Scientist: The target is a Rieske (2Fe-2S) protein from an Acidobacteriota bacterium: MFMRFFFPRALFEPSTICDLGPPSDYLLGVSDRFKQKCRIYVVREPTRIFAIFAKCTHLGCTPDWKPSENKFKCPCHGSGYTPEGINFEGPAPRPMDRAHIEIDSSGRMIADTSRLYSWYKSQGGKDEFEEPGAYIQV

The starting binder is a nanobody, numbered sequentially along its chain: QVQLQESGGGLVQAGGSLRLSCVASGRTISDNISVWFRQAPGKERKFVAAIGEGVTLYAESVKGRFTISRDNAKNTVHLQMNSLKPEDTAVYYCHSRDPDTEEGYWGKGTQVTVSS

Where does it sit?

Colleague: Mostly on target loops, including Phe88 through Pro95 and the stretch around Trp119. The structures and binding effects are all modeled and await experimental testing. Mutated residues are the binder's, and the partners they touch are the target's.

Scientist: Val55 in CDR2 rests against Trp119, Gly125, Lys126 and Asp127. Judge p.Val55Tyr: does predicted binding drop?

Colleague: Yes, it drops, and no reliable pose emerges. Tyrosine may be too bulky here.

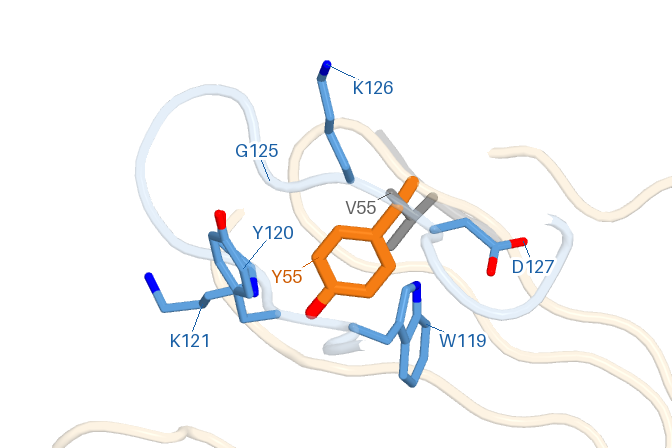
p.Val55Tyr (old side chain gray, new orange) with target Trp119 and Gly125 through Asp127 (blue). Dashes in these pictures mark polar contacts in a single prediction; the text follows the consensus of the predictions, so the two can differ.

Scientist: In CDR2, Thr56 hydrogen-bonds through its backbone to Trp119, and Leu57 contacts Ile86 and Phe129. Does p.Thr56Ile + p.Leu57Met tend to improve or spoil modeled binding?

Colleague: It tends to spoil it, leaving the placement uncertain. Methionine may fit that hydrophobic patch less snugly, but either mutation could be responsible.

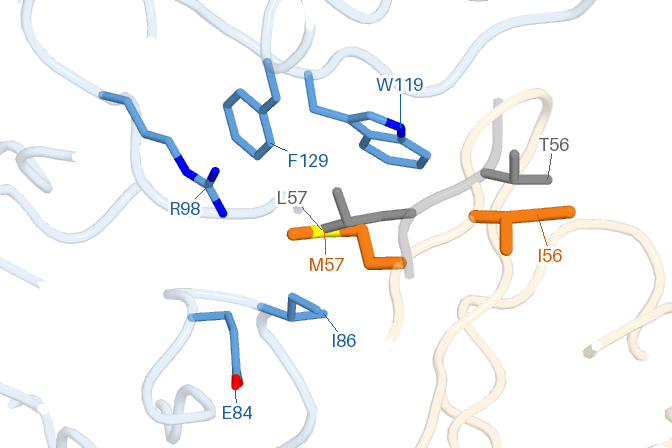
p.Thr56Ile + p.Leu57Met with target Ile86, Trp119 and Phe129.

Scientist: Ala50 in CDR2 grazes Ile86 and Trp119, while Glu102 in CDR3 lies against Pro91. Does p.Ala50Asn + p.Glu102Val hurt predicted binding?

Colleague: Yes, it hurts, and the pose is unresolved. A polar amide may suit those hydrophobic neighbors poorly, though valine could also contribute.

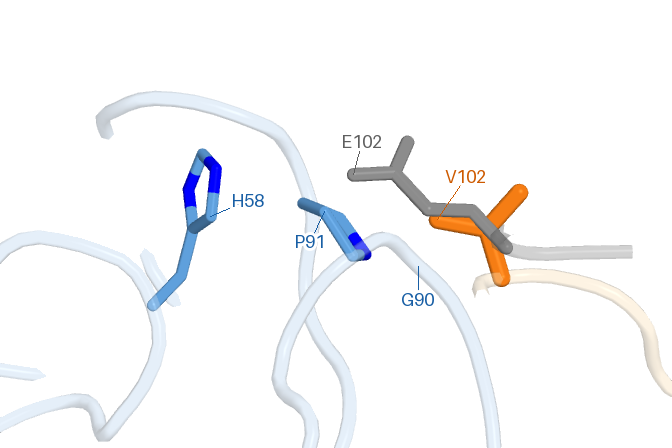
p.Glu102Val with target His58, Gly90 and Pro91.

Scientist: Arg97 in CDR3 hydrogen-bonds to the backbone of Gly90, Pro91 and Ala92. Which direction does computed binding move with p.Arg97Ile?

Colleague: Downward, without a dependable pose. Isoleucine's side chain cannot donate hydrogen bonds, so the hold on that loop probably goes.

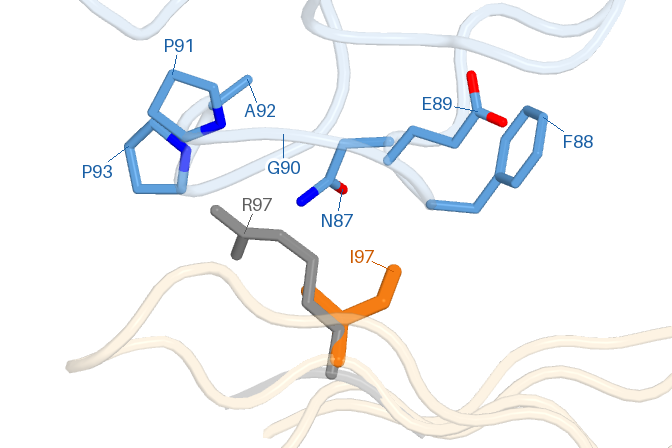
p.Arg97Ile, overlaid on the earlier pose, with target Gly90, Pro91 and Ala92.

Scientist: Gly52 in CDR2 only brushes Trp119, as Pro99 in CDR3 does Lys121. Does predicted binding fall with p.Gly52Arg + p.Pro99Tyr?

Colleague: No, it climbs sharply, making this the best design so far. Arg52 lies against Trp119 and Tyr120, Tyr99 meets Pro93, and binder Glu53 gains contact with Tyr120. The larger side chains plausibly cover unused surface, though their shares are unclear.

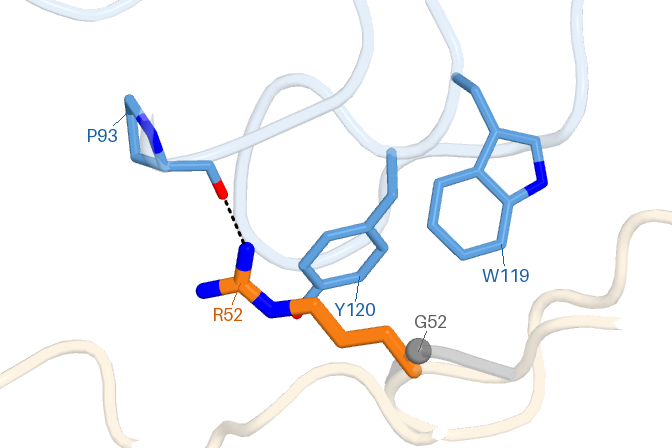
p.Gly52Arg with target Pro93, Trp119 and Tyr120.

Scientist: On that design, Asp31 in CDR1 grazes Tyr120, and Arg52 contacts Trp119 and Tyr120. Is p.Asp31Leu + p.Arg52Ala expected to improve or spoil binding?

Colleague: To spoil it badly. Leu31 finds no steady partner, and Tyr99 loses Pro93. Ala52 still touches both rings but presumably covers less of them.

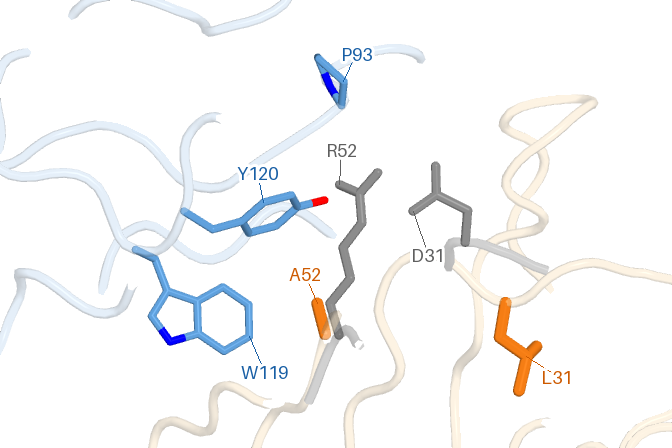
p.Asp31Leu + p.Arg52Ala with target Pro93, Trp119 and Tyr120.

Scientist: Asp31 still skims Tyr120, and Thr56 has its backbone bond to Trp119. Does p.Asp31Phe + p.Thr56Tyr hurt modeled binding?

Colleague: Yes, severely, and no convincing pose remains. Either new ring might disturb its loop, but there are no contacts to judge by.

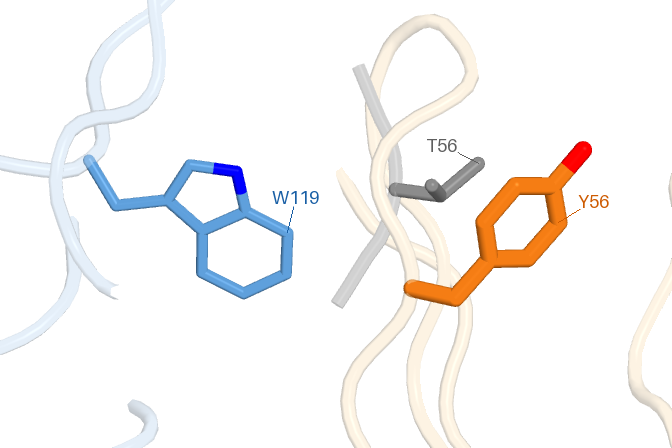
p.Thr56Tyr with target Trp119.

Scientist: Glu53 in CDR2 hydrogen-bonds to Tyr120, and Leu57 now spans Ile86, Trp119 and Phe129. Where does predicted binding go with p.Glu53Ser + p.Leu57Val?

Colleague: Steeply downward. Ser53 hardly reaches Tyr120, and Val57 keeps only Trp119. Both side chains look too short.

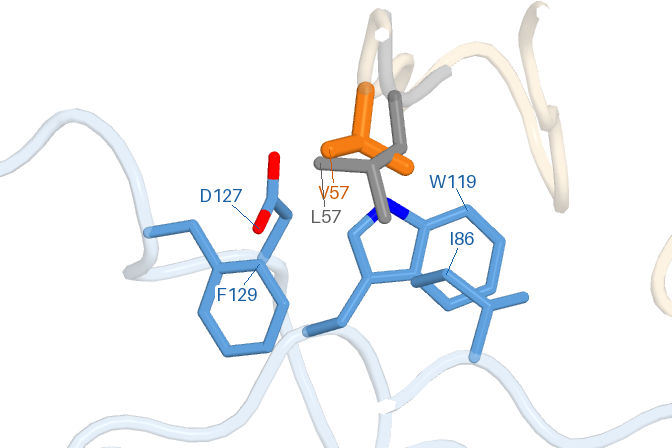
p.Leu57Val with target Ile86, Trp119 and Phe129.

Scientist: Thr28 in CDR1 has no steady partner, and Glu53 bonds to Tyr120. Judge p.Thr28Ser + p.Glu53Asp: does computed binding drop?

Colleague: No, it climbs, and this becomes the best design so far. Asp53 keeps the bond, Ser28 has no steady contact, and Tyr99 gains a hydrogen bond to the Lys121 backbone. The shorter acid may hold Tyr120 with less flexibility, though neither mutation appears alone.

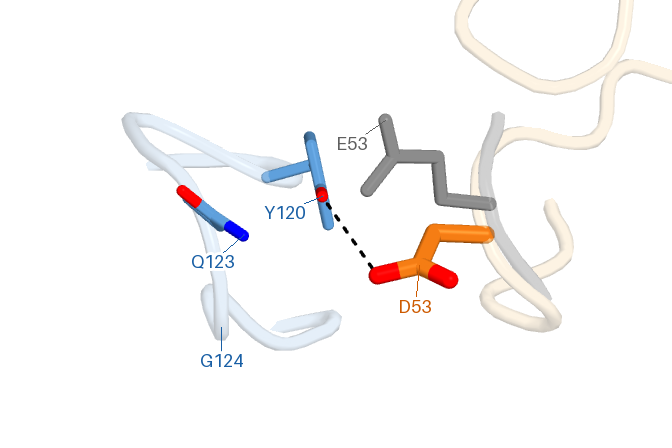
p.Glu53Asp with target Tyr120, Gln123 and Gly124.

Scientist: Here Arg97 hydrogen-bonds to the Gly90 backbone. Does p.Arg97Glu tend to improve or spoil predicted binding?

Colleague: It spoils it greatly, with no trustworthy pose. Like isoleucine, glutamate offers no side-chain donor for backbone carbonyls, which suggests that is arginine's job.

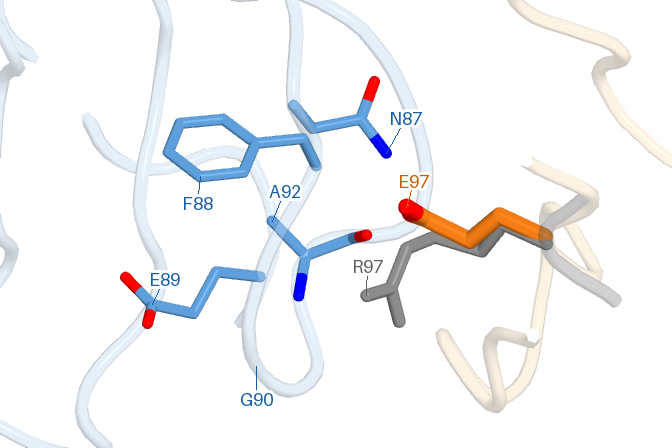
p.Arg97Glu, overlaid on the earlier pose, with target Phe88, Gly90 and Ala92.

Scientist: Ile33 in CDR1 leans on Trp119, and Arg52 on Trp119 and Tyr120. Does p.Ile33Asp + p.Arg52Tyr harm expected binding?

Colleague: Yes, heavily, and the model settles on no clear pose. Burying a carboxylate against tryptophan is probably costly, and the rigid tyrosine may also fit poorly.

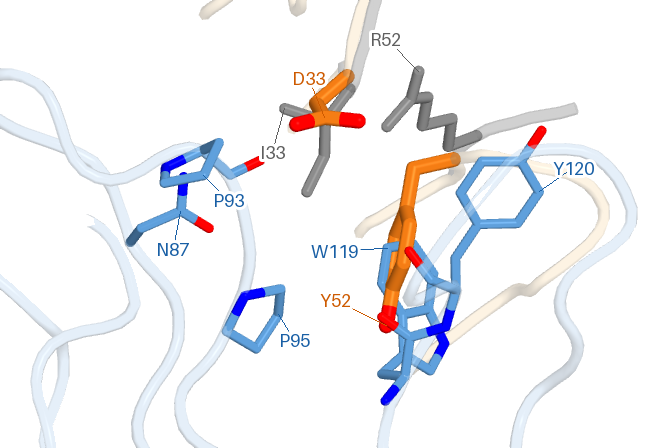
p.Ile33Asp + p.Arg52Tyr, overlaid on the earlier pose, with target Pro95, Trp119 and Tyr120.

Scientist: Take Arg52 alone, against those same two rings. Which direction does modeled binding move with p.Arg52Trp?

Colleague: Far downward. Trp52 adds Arg94 and Lys121 as partners, and Tyr99 bonds to Tyr120, but Asp53 and Val55 both lose Tyr120. The bulky indole seems to gain contacts at its neighbors' expense.

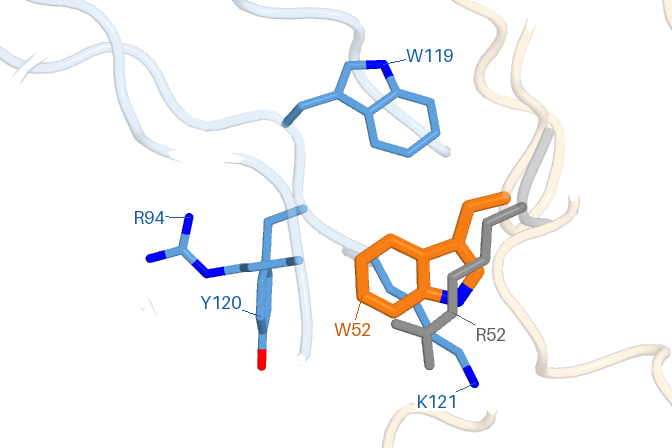
p.Arg52Trp with target Arg94, Trp119, Tyr120 and Lys121.

Scientist: Val55 touches Trp119, Tyr120, Lys126 and Asp127, while Tyr99 contacts Pro93 and bonds to the Lys121 backbone. Does predicted binding drop with p.Val55Tyr + p.Tyr99Pro?

Colleague: Yes, steeply. Tyr55 bonds to the Gly125 backbone but loses Tyr120, and Pro99 merely grazes Pro93. Tyr55 also fares worse alone, so this loss cannot be pinned on proline.

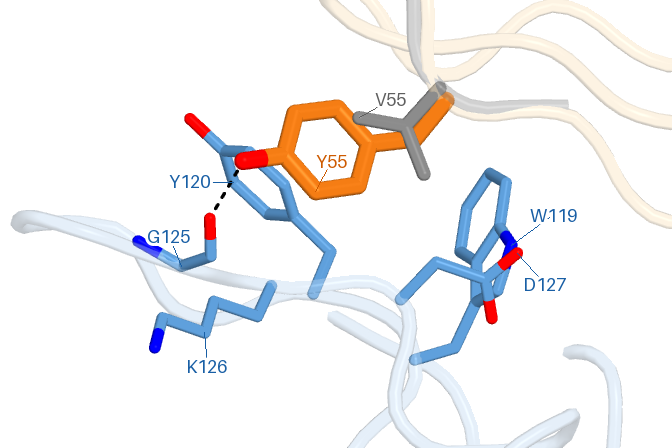
p.Val55Tyr with target Trp119, Tyr120 and Gly125.

Scientist: Leu57 sits among Ile86, Trp119 and Phe129, and Glu102 against Pro91. Would p.Leu57Trp + p.Glu102Phe improve or spoil computed binding?

Colleague: It would spoil it markedly, leaving the pose in doubt. Tryptophan may overfill leucine's space, although the phenylalanine could matter too.

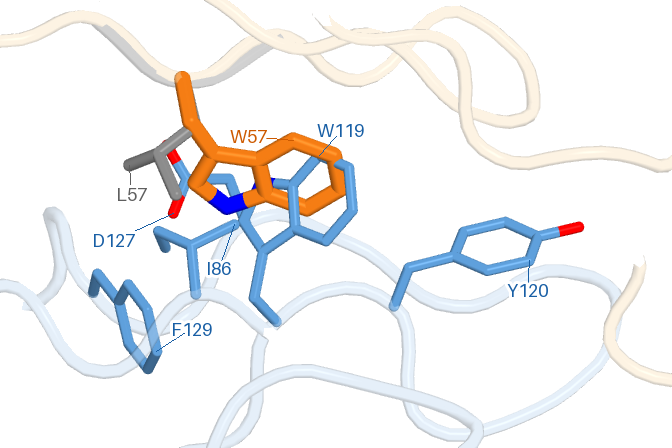
p.Leu57Trp, overlaid on the earlier pose, with target Ile86, Trp119 and Phe129.

Scientist: Thr56 bonds to Trp119 through its backbone, and Glu102 contacts Pro91. Does p.Thr56Lys + p.Glu102Asn hurt predicted binding?

Colleague: Yes, a great deal. Asn102 bonds to the Pro91 backbone and reaches Pro93, but Lys56 only brushes Trp119 and Asp127, and Tyr99 loses its Lys121 bond. Losing the Trp119 bond may outweigh the gains, perhaps because threonine helps shape CDR2.

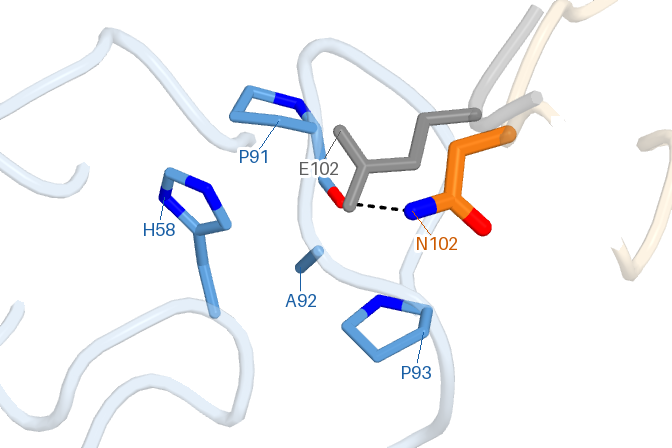
p.Glu102Asn with target Pro91, Ala92 and Pro93.

Scientist: Ile33 contacts just Trp119. Which way does modeled binding move with p.Ile33Met?

Colleague: Upward, so this is now the best design so far. Met33 keeps Trp119 and adds Pro95, while Arg97 gains a bond to the Ala92 backbone and Tyr99 loses its bond to Lys121. The longer, flexible hydrophobic chain apparently bridges the two target loops.

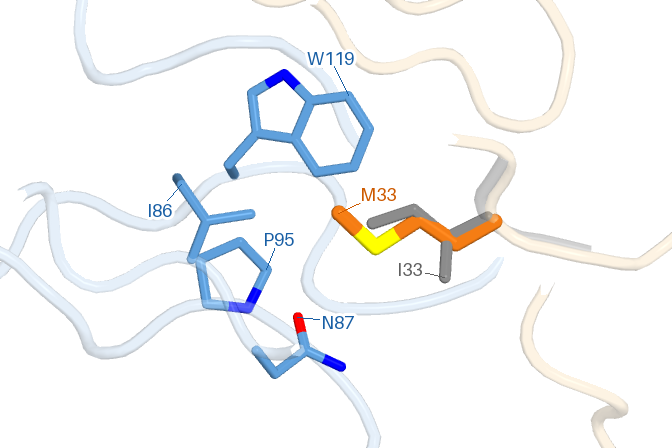
p.Ile33Met with target Pro95 and Trp119.

Scientist: Asp53 bonds to Tyr120, and Leu57 contacts Ile86, Trp119 and Phe129. Judge p.Asp53Thr + p.Leu57Arg: does predicted binding drop?

Colleague: Yes, sharply. Thr53 touches Tyr120 and Gln123 without the hydrogen bond. Arg57 forms salt bridges with Asp127 and Glu130, but loses Ile86 and approaches target Arg48 and Arg98. Repulsion and lost contacts probably outweigh the bridges.

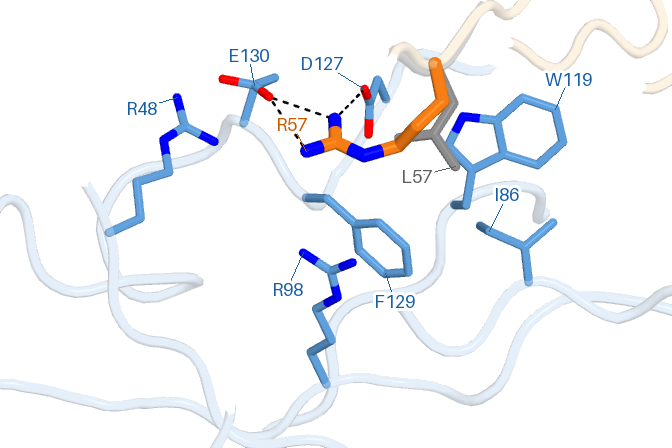
p.Leu57Arg with target Arg48, Arg98, Asp127 and Glu130.

Scientist: Which candidate is best overall?

Colleague: The one carrying p.Thr28Ser + p.Ile33Met + p.Gly52Arg + p.Glu53Asp + p.Pro99Tyr, with a confident modeled interface and far better predicted binding than the start: QVQLQESGGGLVQAGGSLRLSCVASGRSISDNMSVWFRQAPGKERKFVAAIRDGVTLYAESVKGRFTISRDNAKNTVHLQMNSLKPEDTAVYYCHSRDYDTEEGYWGKGTQVTVSS

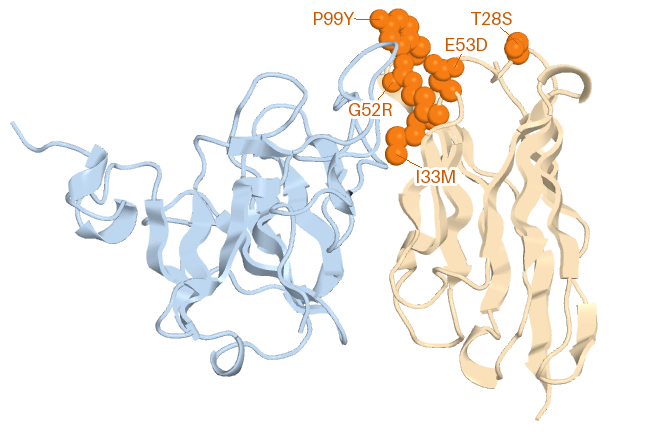
The final complex, target pale blue and binder pale orange, with side chains that differ from the start as orange spheres.

Scientist: What does this target want from a binder?

Colleague: The predictions favor close coverage of target Trp119 and Tyr120: flexible, hydrophobic Met33, long Arg52, compact Val55, a hydrogen-bonding acid at 53, and Thr56 with its backbone bond. Leucine at 57 suits the patch of Ile86, Trp119 and Phe129. Arg97 supplies donors to the Gly90 through Ala92 backbone, with Glu102 against Pro91. Tyr99 is retained but has no steady final contact, so its role is uncertain.

In the unmutated framework, Phe37 and Phe47 cover target Thr82, Ile86 and Phe88 between them, Glu60 bonds to Thr47, and Lys63 pairs with Glu130.

The predictions disfavor replacing Arg97 and placing bulky rings at 52 or 55. On the weaker evidence of paired mutations, they also disfavor charge at 33 or 57, resizing Leu57 and replacing Thr56. Extra contacts seem of little use when they displace those already holding Trp119 and Tyr120.